# Editing a nanobody against cytochrome c

The target is a cytochrome c from Hyphomicrobiales, possibly one domain of it.

Target sequence: MSLLLAAGLVSASSASAQTQKEEHEEQKVTLRAIMSHLGAEYLRLTNALLIDDFKALQESAKAIEGHPLPDEIIAAIKDKLGKSFHGFERVDEESHRAAADLARRAAAKDIVGAAKAFGSLAQGCVSCHKQFRATLRPLSD

Starting nanobody: DVQLVESGGGLVQPGGSLRLSCAASESISGIKLLAWYRQGPGEQRELVAVIWASDSALYADSVKGRFTISRDNAKNMVYLLMSNLRPEDTAVYYCNRNGAKPWGQGTQVTVSS

The site on the target spans helical residues Ala33, Ile34, His37, Glu41, Ala63, Asp71 and Glu72, and loop residues Glu25 to Val29 and Gly66 to Pro70. Numbering is sequential along each chain, with no antibody scheme applied.

All structures and binding outcomes here are computer predictions, not measurements. Each candidate makes one edit to the running best, initially the starting nanobody.

## 1. Asn98→Gly

Problem: Does Asn98→Gly, in CDR3, hurt binding?

Solution: No, it is predicted to help. Asn98 packs on target Pro70 and Asp71 and hydrogen-bonds to Asp71 and the Leu69 and Asp71 backbone. Glycine makes just a backbone-to-backbone bond with Asp71. Meanwhile binder Tyr37 gains a bond to target Glu72, and binder Ser56 loses one to target Glu41. Removing the side chain may let the loop settle better. The edit is kept.

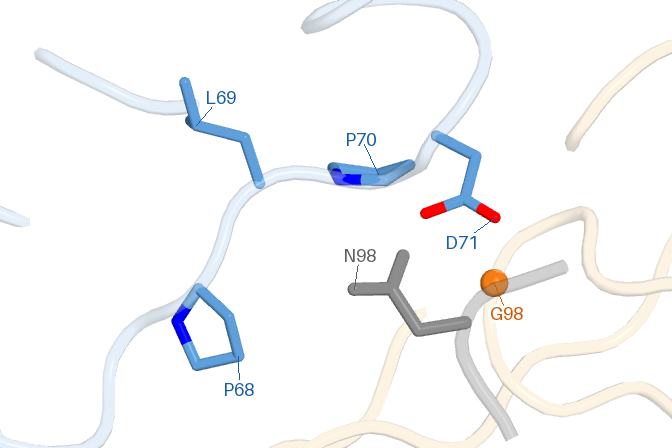
Asn98→Gly beside target Pro68 to Asp71, with the old side chain gray, the new residue orange and the target blue. Throughout, dashed lines are the polar contacts of just the one model drawn; some don't hold up in repeat predictions, and the text doesn't count them.

## 2. Trp52→Gln

Problem: How would a binder carrying Trp52→Gln, in CDR2, fare?

Solution: Likely far worse than the running best. Tryptophan rests against target His37, His67 and Pro68 and hydrogen-bonds to the Pro68 backbone. Glutamine yields no reliable complex, perhaps because it lacks that broad ring surface.

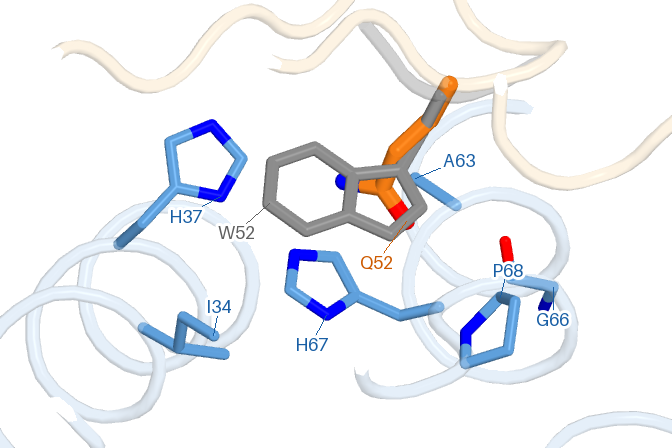
Trp52→Gln overlaid on the earlier pose, near target His37, His67 and Pro68.

## 3. Gly98→Tyr

Problem: Is binding preserved with Gly98→Tyr?

Solution: No, predicted binding falls sharply, with no dependable pose. Glycine bonds backbone to backbone with target Asp71, an approach that probably leaves no room for a ring.

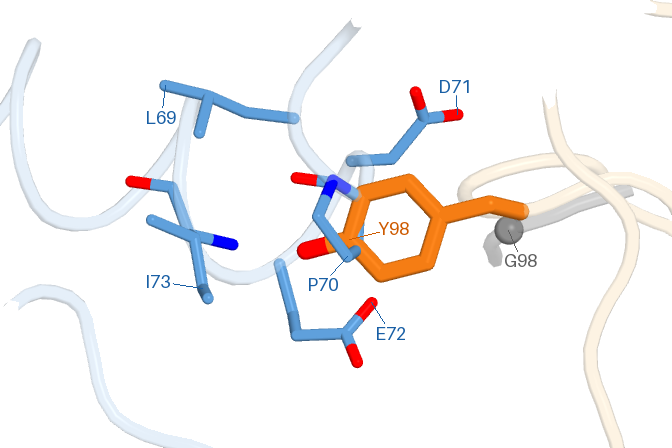
Gly98→Tyr overlaid on the earlier pose, near target Leu69 to Ile73.

## 4. Leu58→Tyr

Problem: What happens to binding with Leu58→Tyr, in CDR2?

Solution: It likely drops steeply. Leucine lies against nonpolar target Val29, Ala33 and Ile34. The tyrosine candidate cannot be placed with confidence, suggesting that its ring is too bulky.

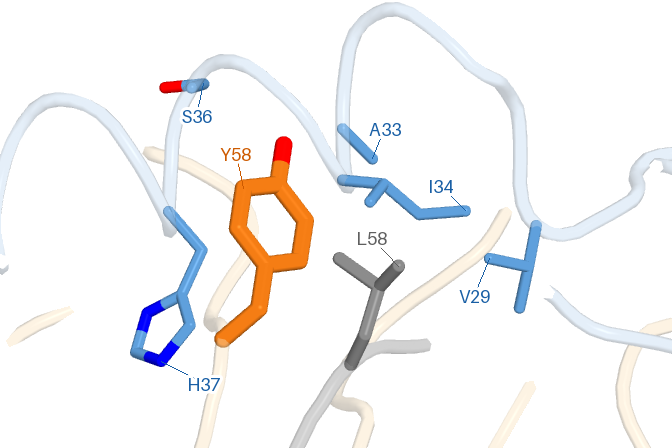
Leu58→Tyr near target Val29, Ala33, Ile34 and His37.

## 5. Leu58→His

Problem: Does Leu58→His hurt binding?

Solution: Yes, predicted binding suffers badly, again without a trustworthy pose. Histidine is smaller than tyrosine, but a rigid, polar ring seems a poor match for leucine's greasy patch.

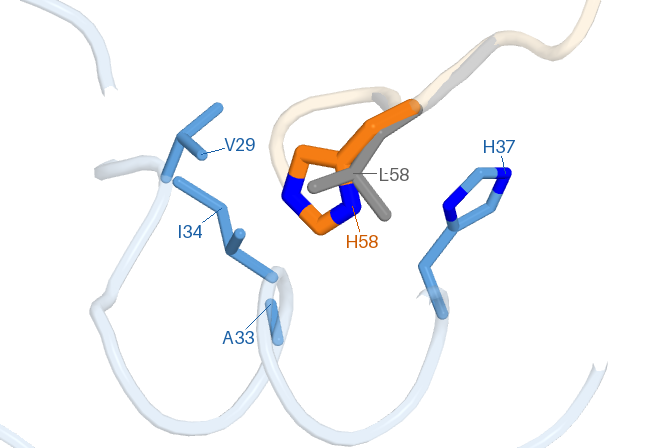
Leu58→His overlaid on the earlier pose, near target Val29, Ala33 and Ile34.

## 6. Ser56→Asn

Problem: How would a binder carrying Ser56→Asn, in CDR2, fare?

Solution: Likely worse. Serine hydrogen-bonds to target His37. Asparagine instead leans on His37 and bonds to target Glu41, while binder Trp52 gains contact with target Ile34. The contacts alone do not explain the decline.

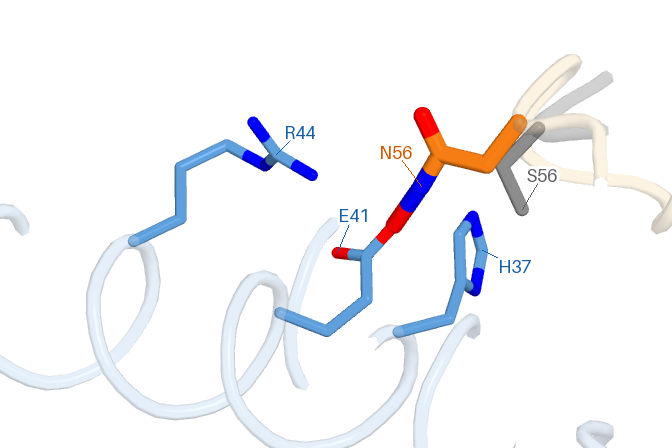
Ser56→Asn near target His37, Glu41 and Arg44.

## 7. Ser56→Arg

Problem: Is binding preserved with Ser56→Arg?

Solution: Yes, essentially, in the prediction. Arginine gives up the hydrogen bond to target His37, packs against His37 and Glu41, and forms a salt bridge with Glu41. It also approaches the target's positive Arg44, so repulsion may cancel the benefit. Serine stays.

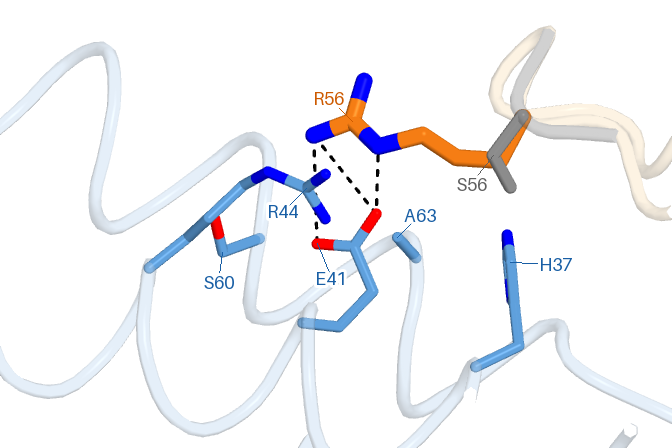
Ser56→Arg near target His37, Glu41 and Arg44.

## 8. Ala100→Lys

Problem: What happens to binding with Ala100→Lys, in CDR3?

Solution: It likely goes up. Alanine only grazes target Asp71, whereas lysine lies along it and forms a salt bridge. A long, positive side chain plausibly suits this acidic spot. The edit joins Gly98 in the running best.

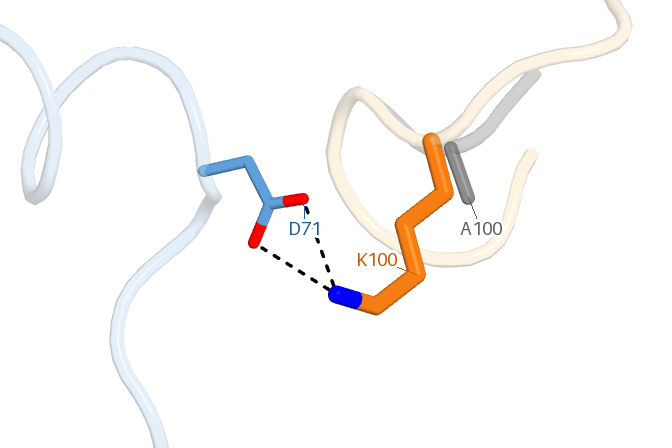
Ala100→Lys beside target Asp71.

## 9. Trp52→Met

Problem: Does Trp52→Met hurt binding?

Solution: Yes, severely in the model, which finds no convincing pose. Methionine is hydrophobic, but has neither a flat ring for target His37, His67 and Pro68 nor a side-chain donor for the Pro68 backbone. Together with glutamine, it suggests that neither greasiness nor polarity alone replaces tryptophan.

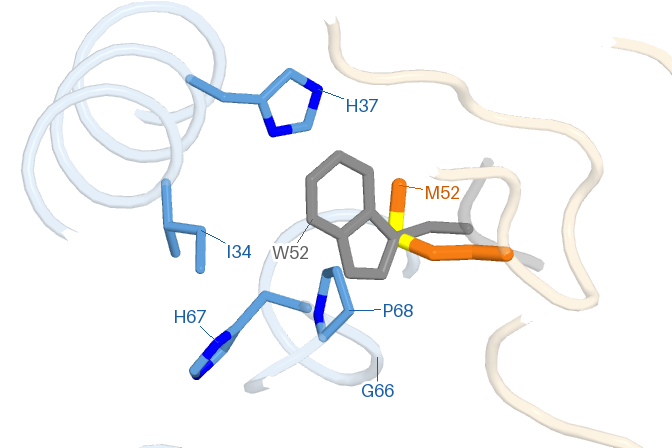
Trp52→Met near target His37, His67 and Pro68.

## 10. Leu33→Phe

Problem: How would a binder carrying Leu33→Phe, in CDR1, fare?

Solution: Likely far worse. Leucine nestles against target Pro68, Leu69 and Pro70. Phenylalanine is also nonpolar, yet gives no credible complex, so shape probably matters along this loop.

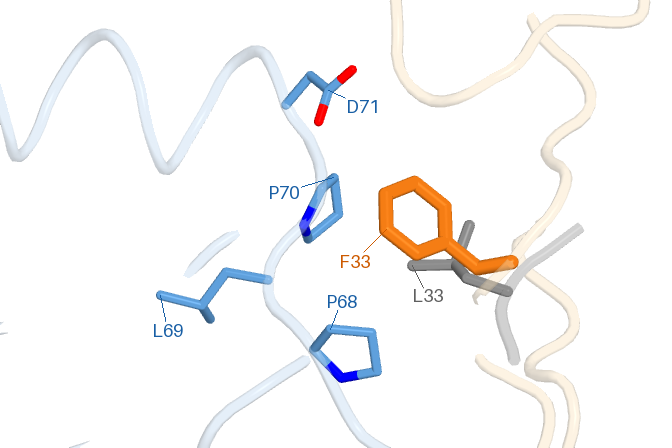
Leu33→Phe near target Pro68 to Asp71.

## 11. Gly99→Arg

Problem: Is binding preserved with Gly99→Arg, in CDR3?

Solution: No, predicted binding is greatly reduced and the pose is uncertain. Glycine just brushes target Asp71 and Glu72. Their charge should suit arginine, but the binder's loop may need glycine's small size or flexibility.

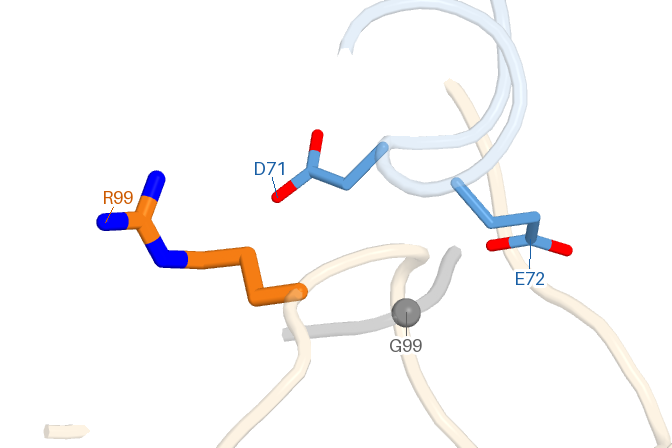
Gly99→Arg overlaid on the earlier pose, near target Asp71 and Glu72.

## 12. Gly98→Tyr

Problem: What happens with Gly98→Tyr now that the binder carries Lys100?

Solution: Binding likely plunges, as before, with no reliable pose. The added lysine apparently cannot offset a ring where glycine's backbone meets target Asp71.

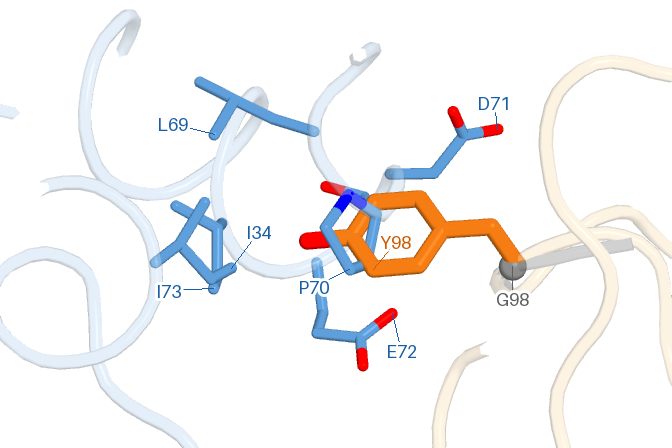
Gly98→Tyr overlaid on the earlier pose, near target Ile34 and Leu69 to Ile73.

## 13. Leu58→Val

Problem: Does Leu58→Val hurt binding?

Solution: No, it is predicted to help. Leucine here touches target Ala33 and Ile34, while valine touches Ala33 and His37. Binder Trp52 loses contact with that histidine, but framework Leu47 and Asp61 gain backbone-to-backbone bonds with target Val29 and Glu26, respectively. The shorter side chain may let the framework draw closer. The edit is carried forward.

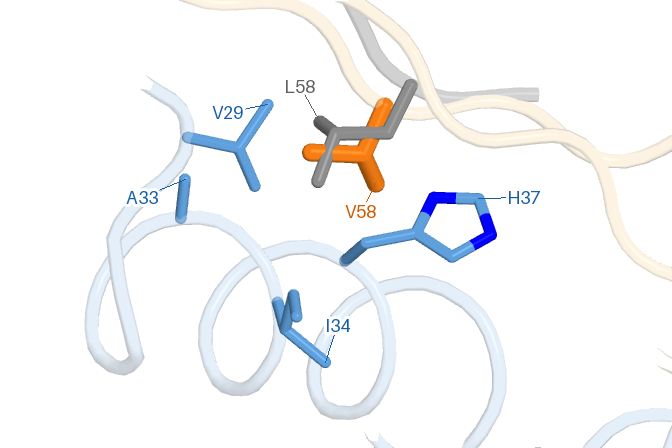
Leu58→Val near target Val29, Ala33, Ile34 and His37.

## 14. Leu33→Asn

Problem: How would a binder carrying Leu33→Asn fare?

Solution: Likely worse. Asparagine keeps contact with target Pro68 and hydrogen-bonds to its backbone, but loses leucine's hold on Leu69 and Pro70. The bond seemingly cannot repay the lost nonpolar packing.

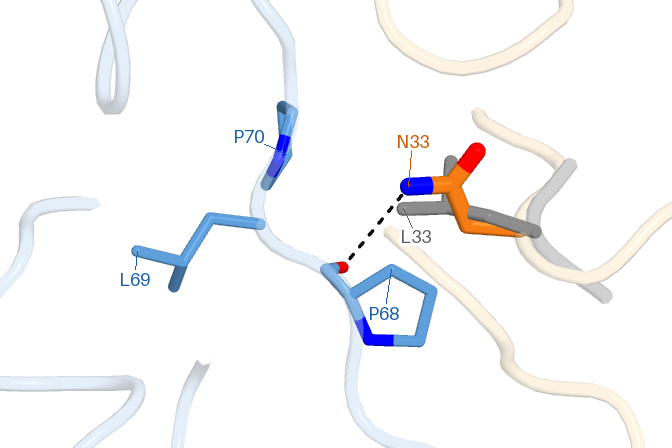
Leu33→Asn near target Pro68, Leu69 and Pro70.

## 15. Leu33→Tyr

Problem: Is binding preserved with Leu33→Tyr?

Solution: No, it is expected to be much weaker. Tyrosine keeps target Pro70 and hydrogen-bonds to Asp71 and its backbone, but leaves Pro68 and Leu69. Binder Gly98 also loses its bond to Asp71, and Lys100 its packing there. The ring may be crowding out CDR3.

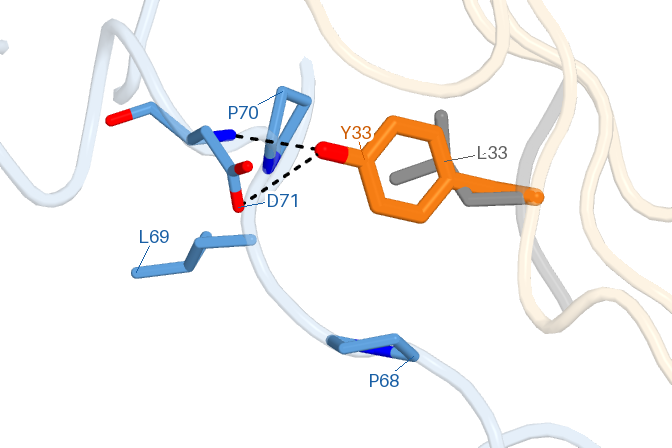
Leu33→Tyr near target Pro68 to Asp71.

## 16. Val58→Ile

Problem: What happens to binding with Val58→Ile?

Solution: It likely goes far down. Isoleucine adds target Val29 and Ile34 to valine's Ala33 and His37, and binder Trp52 and Ser56 regain target His37 and Glu41, respectively. However, binder Leu47 loses its backbone bond with target Val29. The extra carbon may prop the framework away, though leucine's milder showing suggests that shape matters too.

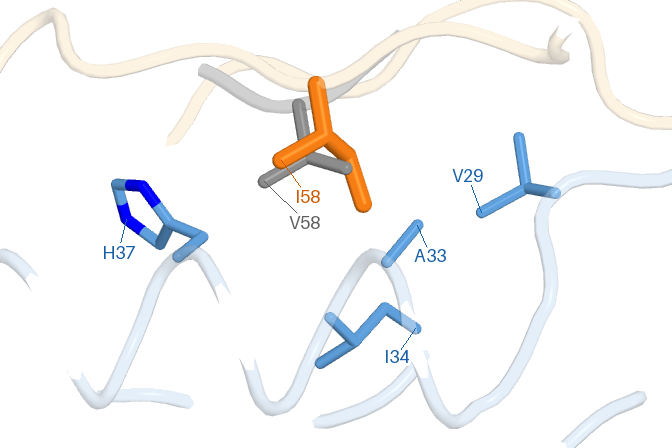
Val58→Ile near target Val29, Ala33, Ile34 and His37.

## What this target wants

The best design is candidate 13, carrying Leu58→Val + Asn98→Gly + Ala100→Lys. Its modelled interface is confident, and it is predicted to bind far better than the start.

Final sequence: DVQLVESGGGLVQPGGSLRLSCAASESISGIKLLAWYRQGPGEQRELVAVIWASDSAVYADSVKGRFTISRDNAKNMVYLLMSNLRPEDTAVYYCNRGGKKPWGQGTQVTVSS

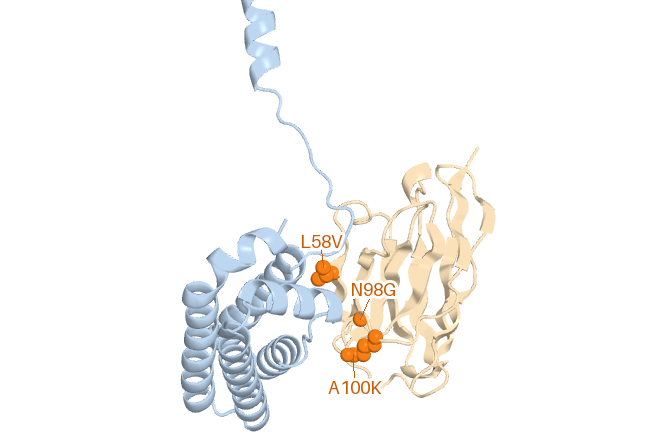
The final complex, with the target pale blue, the binder pale orange and the changed side chains as orange spheres.

The predictions favor covering the target's Pro68 to Pro70 stretch with binder Leu33, for aliphatic packing, and Trp52, for a broad ring and a hydrogen bond to the backbone. Against the target's Ala33 and His37, they favor compact, nonpolar Val58 and small, polar Ser56. Near target Asp71, they favor glycines at 98 and 99, with Lys100 supplying positive charge.

The binder's framework also contributes, though no edit tests it: Tyr37 bonds to target Glu72, Leu47 to Val29, Asp61 and Ser62 to Glu26, and Arg86 to Glu25.

The predictions argue against rings at binder positions 33, 58 and 98, isoleucine at 58, arginine at 99, and replacing Trp52. They also disfavor trading nonpolar packing for hydrogen bonds at 33. Throughout, fit appears to matter more than added contacts.